# Editing a nanobody against UPF0102 protein A3D55_02590

The site on UPF0102 protein A3D55_02590, from Candidatus Jorgensenbacteria, mixes aromatic and aliphatic side chains with charges of both signs. A binder has to cover the greasy parts without stranding the charged groups among them. These structures and binding effects came from a model, so experiments might tell a different story.

Target sequence: MVEKDSDANRKQSLGKDGEDYACDILERKGYKIIERNFRLQVGEIDIIAKELNGTVVFVEVKTVGKFSFGGLKPEDNMSVAKMKKFRRIASLYANARKEMINENRGYRLDLIALSKVGNDFIARHYENVG

Starting nanobody: QVQLVESGGGLAQAGGSLRLSCAASGRTSSITLMAWFRQPPGKEREFVAAGDWDTGYTYYADSVKGRFTISRDNAKNTVYLQMNSLKPEDTAVYYCAAAAKVIGLYGFLPSYWGQGTQVTVSS

The two are predicted to dock like this:
Amino acid sequence: MVEKDSDANRKQSLGKDGEDYACDILERKGYKIIERNFRLQVGEIDIIAKELNGTVVFVEVKTVGKFSFGGLKPEDNMSVAKMKKFRRIASLYANARKEMINENRGYRLDLIALSKVGNDFIARHYENVG
Amino acid sequence: QVQLVESGGGLAQAGGSLRLSCAASGRTSSITLMAWFRQPPGKEREFVAAGDWDTGYTYYADSVKGRFTISRDNAKNTVYLQMNSLKPEDTAVYYCAAAAKVIGLYGFLPSYWGQGTQVTVSS
């Protein structure tokens, strides 16, 4: 493990859920985590974050099969129904928290796909999936 | 329009070392992830190591952890695989791969693969 110098942080990701890892990835890219596991009866959002430029980003985290270097394989993509629900709950959040949303920047829907490799995850961050 | 060229393969003794290089050329500015895969004789291609240049994270298959190191020379768009403590089981064709930043759920990002370089480790 080349980044063994962060061994304490890696111990948590060994046997922790992938959502914690996705948050770590986002933070290293400069995002600020606003909220996790937002729920309404119509569904939930795994991570709500803000990009450096102020854009609010709603993130779905998904564990996929084997690590793929290309784009997501069809079997690993979000279904049309899942994507429709994702858009709906993101809209409801944005409407309920208008003060969080910059009118000029709006919000974005992203997917982080995680592939397990040993005790770690390799993450692929898919921006603007909705 | 990214071309990947591997070099540095060859014959090594068990316990020895080799360093593979993968030089990227063309439209490389969007490349955010580079990886090494290998295909042992008679087996399917398997993941070896990857570097995520957006996060700085590196990843290794369990079979190579502690022995192999992936690194990057940003000035030359080159990724390296330092392979130490080589074993006969490391014998394979090694492939470099690269992927661009992913945009859109149904937008397909190009993946790019080198032609491969043979590594043979003798007892």

Numbering runs sequentially along each chain and follows no antibody scheme. At the start, nanobody residues from CDR1, CDR3 and the framework surrounded the target's F69. CDR2 lay against a target helix, and CDR3 reached the target's E127. Each mutant was built on and compared with the best design so far, the incumbent.

## A98S

A98S, in CDR3, was predicted to be damaging. The alanine had only grazed the target's F69, and the mutant gave no reliable pose. A hydroxyl may have disturbed the base of the loop, but so marginal a contact explained little. The starting design remained the incumbent.

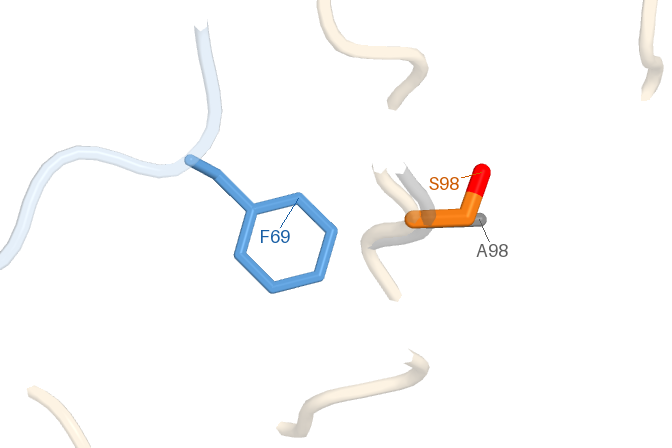
A98S near target F69, overlaid on the earlier pose, with the old side chain gray, the new one orange and target residues blue. Throughout, dashed lines are the polar contacts of just the one model drawn; the text goes by what most predictions agree on, which may be fewer bonds.

## A99M

The neighboring edit A99M was predicted to be tolerated, with no real gain, and was not kept. Methionine preserved alanine's contact with target F69 and also reached target R124. Meanwhile, nanobody L33 lost target F67 and nanobody Y59 lost target F121, which may have offset the extra packing.

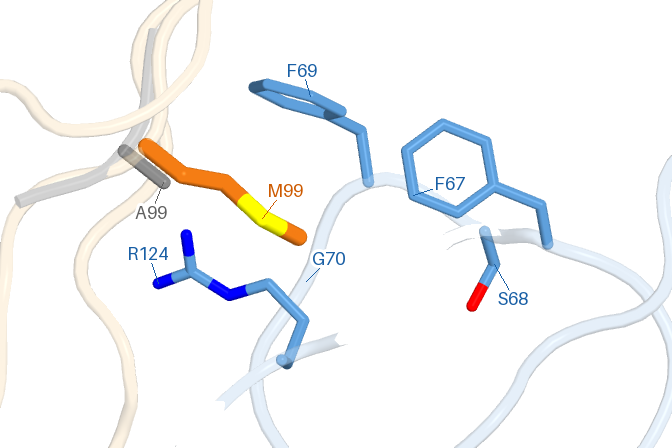
A99M with target F67, S68, F69, G70 and R124.

## L33F/V102R

L33F/V102R was predicted to be damaging and was dropped. In CDR1, L33 had rested against target F67 and F69. In CDR3, V102 had touched target Y126 and formed a backbone hydrogen bond with target E127. No dependable pose emerged, and either larger side chain could have caused crowding.

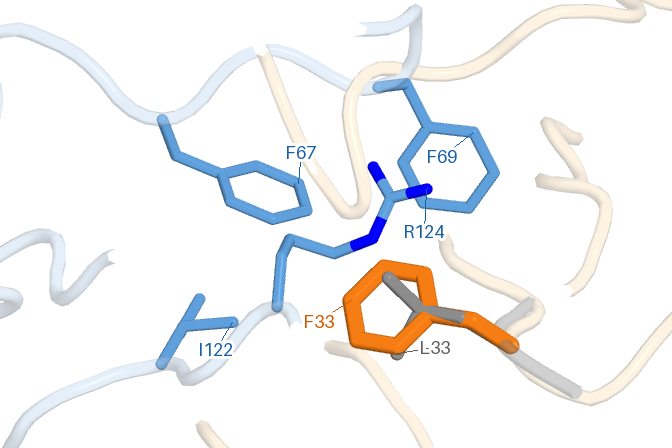
L33F overlaid on the earlier pose, with target F67, F69, I122 and R124.

## G56L/K101N

For G56L/K101N, the prediction was damaging, so the incumbent stayed. G56 in CDR2 had no consistent target contact, while K101 in CDR3 had a salt bridge to target E127. The mutant could not be placed confidently. Asparagine cannot supply that charge, but replacing a flexible glycine might also have strained CDR2.

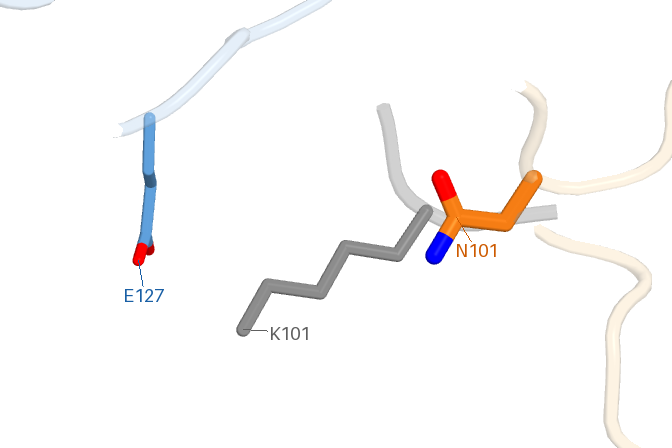
K101N beside target E127.

## D54E/Y106R

D54E/Y106R was predicted to be advantageous and became the incumbent. In CDR2, the longer glutamate retained aspartate's packing and salt bridge with target K29. In CDR3, Y106 had brushed target N77 and M78, whereas arginine found no lasting partner. Nanobody Y59 also stopped packing against target Y21. These contacts did not explain the gain, and neither edit could be credited alone.

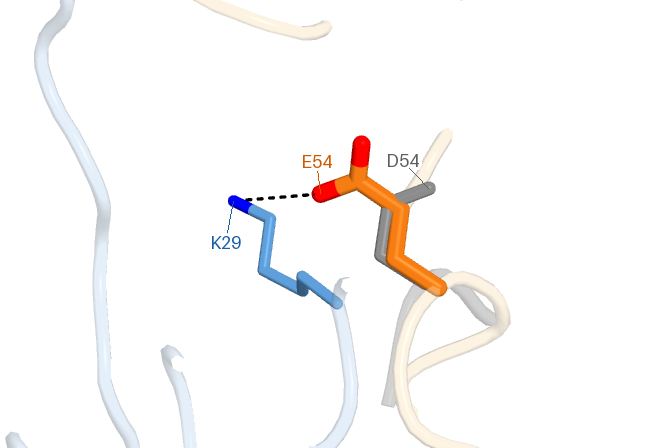
D54E beside target K29.

## Y59K

The CDR2 edit Y59K was predicted to be severely damaging and was discarded. Tyrosine had lain against target D120, F121 and I122, and lysine left no reliable pose. A flexible cation was probably a poor substitute for a broad ring here, even with an aspartate nearby.

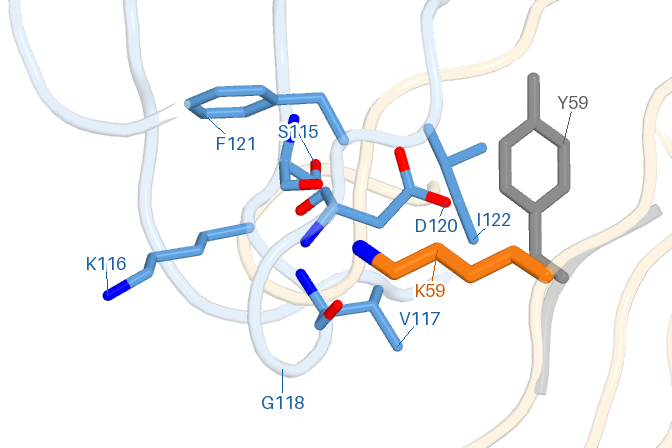
Y59K overlaid on the earlier pose, with target residues including V117, D120, F121 and I122.

## A99E

Predicted to be advantageous, A99E was carried forward. Glutamate still touched target F69, as alanine had, and added both packing and a salt bridge with target R124. Methionine had reached the same arginine without a net benefit, which suggested that the complementary charge mattered more than the length.

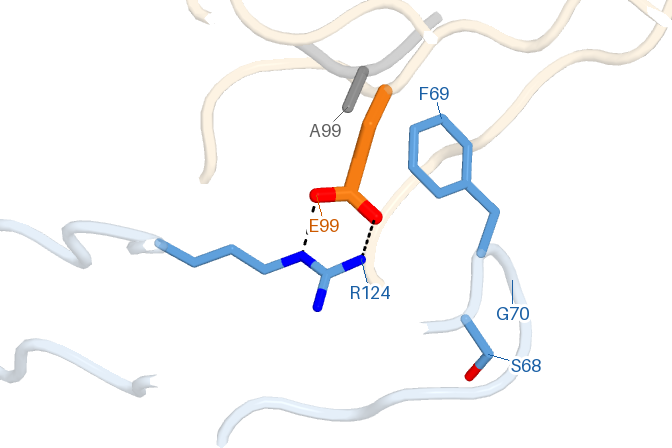
A99E with target S68, F69, G70 and R124.

## A35W/G104Q

A35W/G104Q was set aside after a strongly damaging prediction. A35 in CDR1 had sat against target F69, and G104 in CDR3 had shared a backbone hydrogen bond with target E127. The mutant had no trustworthy pose. Tryptophan may have filled the space F69 needed, or glutamine may have distorted the loop.

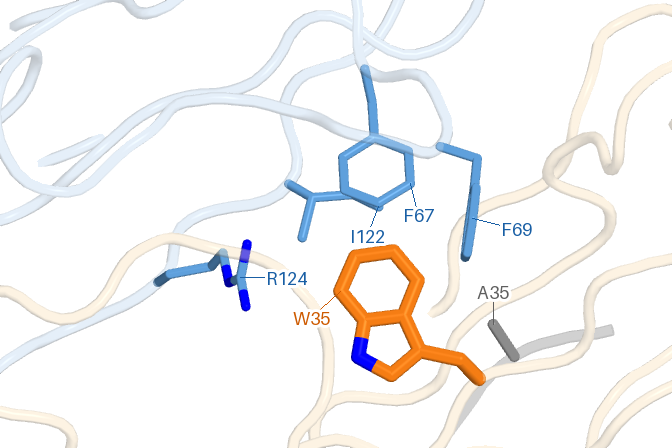
A35W with target F67, F69, I122 and R124.

## Y57D/S111T

Together, Y57D/S111T were predicted to be damaging and were not adopted. Position 57 in CDR2 traded packing against target Y21 for a salt bridge with target R28. Position 111 in CDR3 kept target F69 and added G70.

The pose shifted, bringing nanobody Y59 against target D120 and nanobody R106 against target N128. However, nanobody E54 and T55 lost packing with target K29, and T55 also left target I25. The new contacts apparently did not make up for the looser fit along the helix.

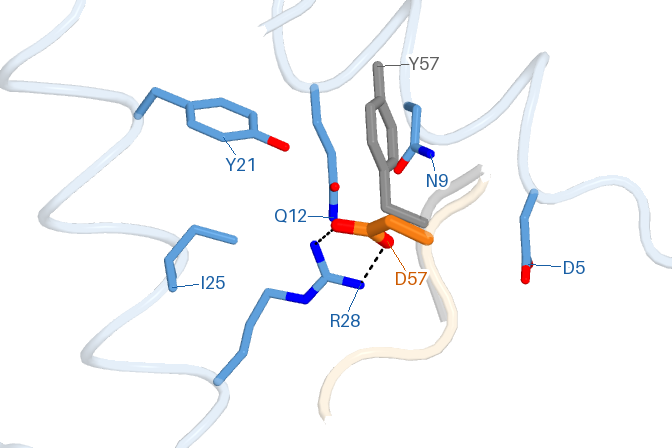
Y57D with target residues including Y21, I25 and R28, with the old binder overlaid on the new pose.

## E99L/L109R

The CDR3 pair E99L/L109R was predicted to be damaging, leaving the incumbent in place. Leucine at 99 still touched target F69 and R124 but could not form the salt bridge. L109 had contacted target L72 and R124, whereas arginine held no steady contact. Nanobody L33 also lost target F67. Both edits plausibly made the surroundings of R124 less welcoming to a positive charge.

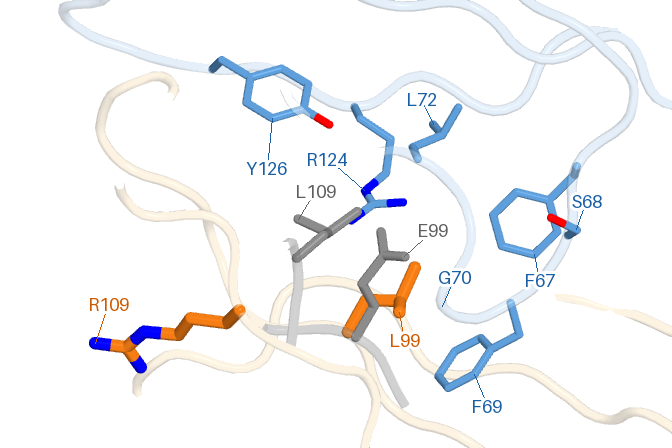
E99L/L109R with target residues including F67, F69, L72, R124 and Y126.

## P110S

P110S, also in CDR3, was predicted to be advantageous and gave the next incumbent. Neither proline nor serine consistently touched the target, but the pose changed. Nanobody R106 gained packing with target N128, while nanobody G104 lost its backbone bond to target E127 and nanobody L105 left target V129. Nanobody E54 also came near the like-charged E127. Removing proline's constraint may have let the loop settle differently, though the contacts alone did not explain the benefit.

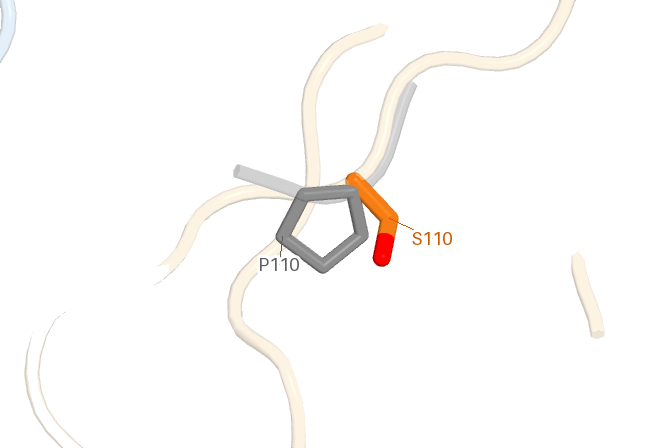
P110S with the old binder overlaid on the new pose and no target residue close enough to draw.

## W53L/F108R

An advantageous prediction made W53L/F108R the incumbent. Position 53 in CDR2 had no steady target contact before or after. In CDR3, F108 had only skimmed target Y126, while arginine formed a salt bridge with target E75, despite lying near the positive target K73. That bridge was a plausible source of the gain, but W53L may have contributed indirectly.

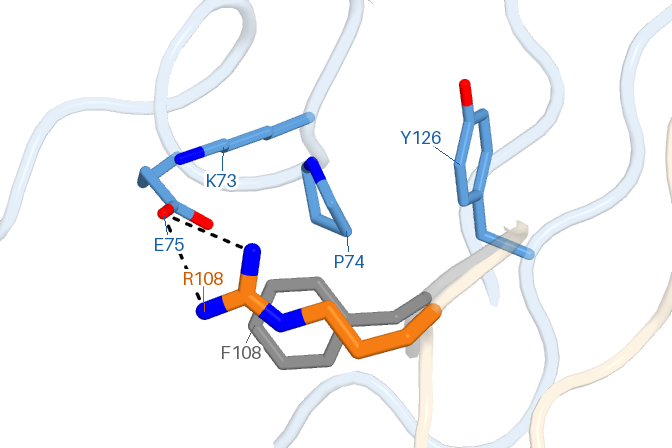
F108R with target K73, P74, E75 and Y126.

## E99Y

E99Y was predicted to be damaging and was rejected. Tyrosine touched target F67, F69 and R124, and hydrogen-bonded to R124 and the backbone of target S68. However, the salt bridge vanished and nanobody L33 lost F67. As with methionine and leucine, neutral contact with R124 seemed to be worth less than a charge pair.

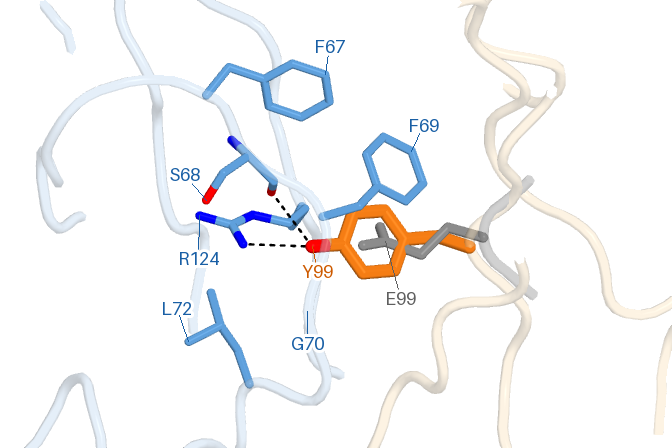
E99Y with target F67, S68, F69, G70, L72 and R124.

## Y57S/Y59E

The incumbent also survived Y57S/Y59E, which was predicted to be damaging. Y57 had packed against target R10, D24, I25 and R28 and hydrogen-bonded to D24. Serine offered only a hydrogen bond to R28. Glutamate at 59 kept the hydrogen bond to target Y21 and touched target D120 and I122, but lost target F121 and put a negative charge beside D120. Nanobody R108 also lost its bridge to target E75. Lost ring surface and charge repulsion could both have mattered.

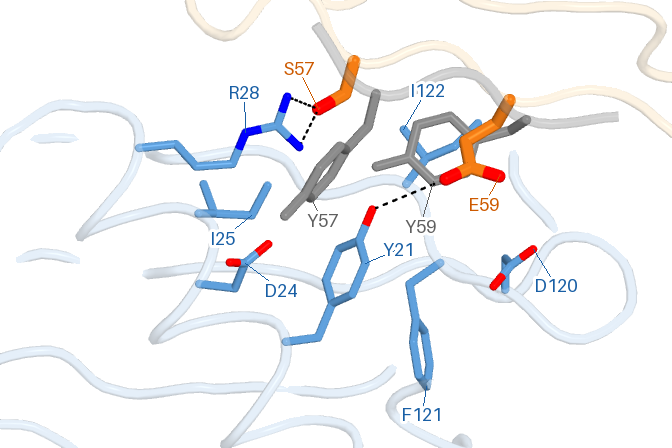
Y57S/Y59E with target Y21, D24, I25, R28, D120, F121 and I122.

## A50V

In CDR2, A50V was predicted to be damaging and was not retained. Valine turned a glancing contact with target I122 into real packing, but the nanobody's framework paid for it: F47 lost I122 and F37 lost target F67. The branched side chain probably wedged apart surfaces that already fitted.

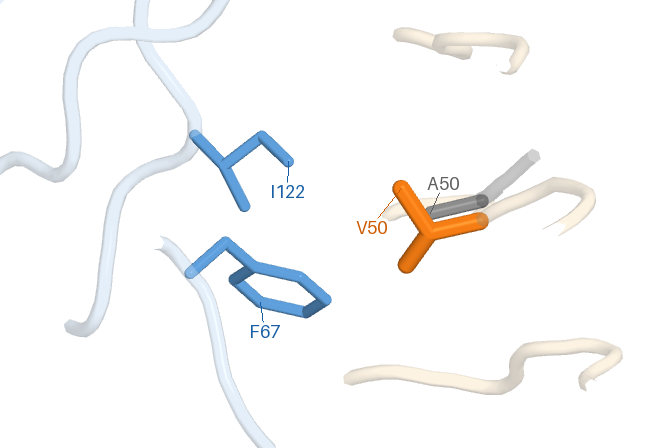
A50V with target F67 and I122.

## L109G

With L109G, the prediction was damaging, and the incumbent held. Leucine had packed against target R124 and Y126, while glycine made no steady contact and the pose moved. Nanobody K101 and G104 regained contacts with target E127, as did nanobody V102 with Y126. In exchange, nanobody E99 lost packing with R124, R106 left target N128, and G107 lost its backbone bond to E127. Consistent with the L109R mutant, leucine appeared to anchor this stretch of CDR3.

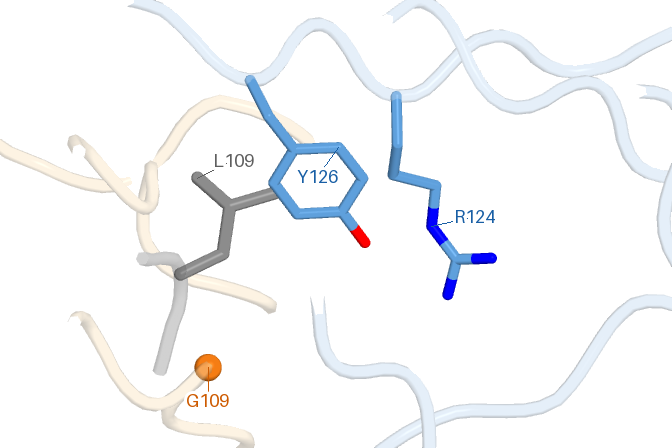
L109G with target R124 and Y126.

## A35G

A35G was predicted to be tolerated but did not displace the incumbent. Removing the methyl group left only a faint contact with target F69, while nanobody E99 gained a hydrogen bond to the backbone of target G70. The two effects may have cancelled out.

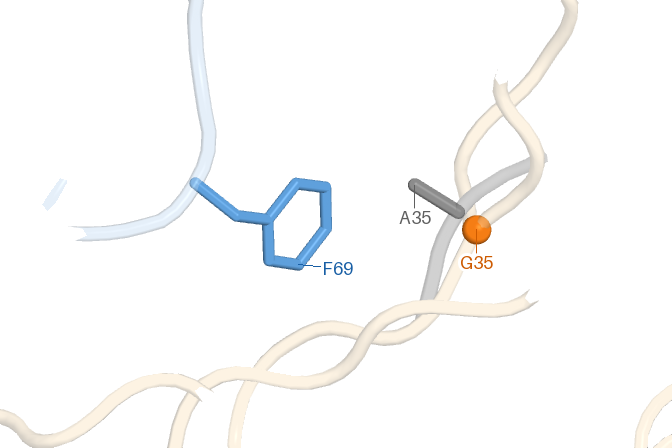
A35G beside target F69.

## The design with W53L/D54E/A99E/Y106R/F108R/P110S

The best design carried these six edits. It was predicted to bind far better than the start, with moderate confidence in its modelled interface.

Final nanobody: QVQLVESGGGLAQAGGSLRLSCAASGRTSSITLMAWFRQPPGKEREFVAAGDLETGYTYYADSVKGRFTISRDNAKNTVYLQMNSLKPEDTAVYYCAAEAKVIGLRGRLSSYWGQGTQVTVSS

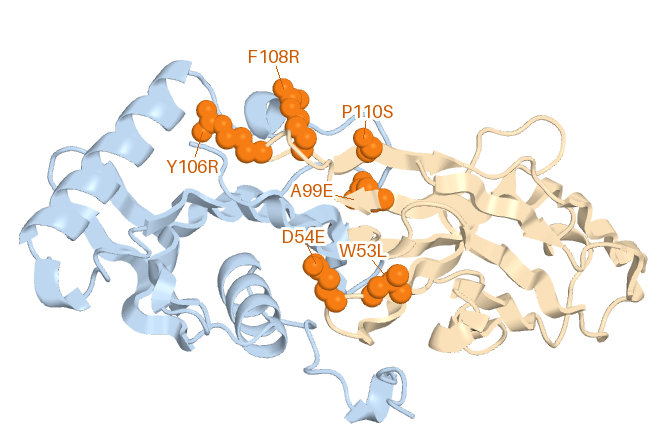
The final complex, with the target pale blue, the nanobody pale orange and side chains that differ from the start as orange spheres.

## What this target wants

The predictions favored a snug hydrophobic cradle for target F67 and F69, built from nanobody L33, F37, F47 and W113, with small residues at 35, 97 and 111. They also favored a small residue at nanobody 50, tyrosines at 57 and 59 to cover the target helix and the strand around I122, and leucine at 109 against target R124 and Y126.

Around that packing, the best model paired charges: nanobody E99 with target R124, E54 with K29, K101 with E127 and R108 with E75. Only the E99 bridge was supported by single edits. Serine was favored over proline at nanobody 110, apparently for loop shape.

The predictions argued against extra bulk beside the cradle, serine at 98, swapping the tyrosines or L109 for charged or tiny residues, and giving up the acid at 99 for more packing.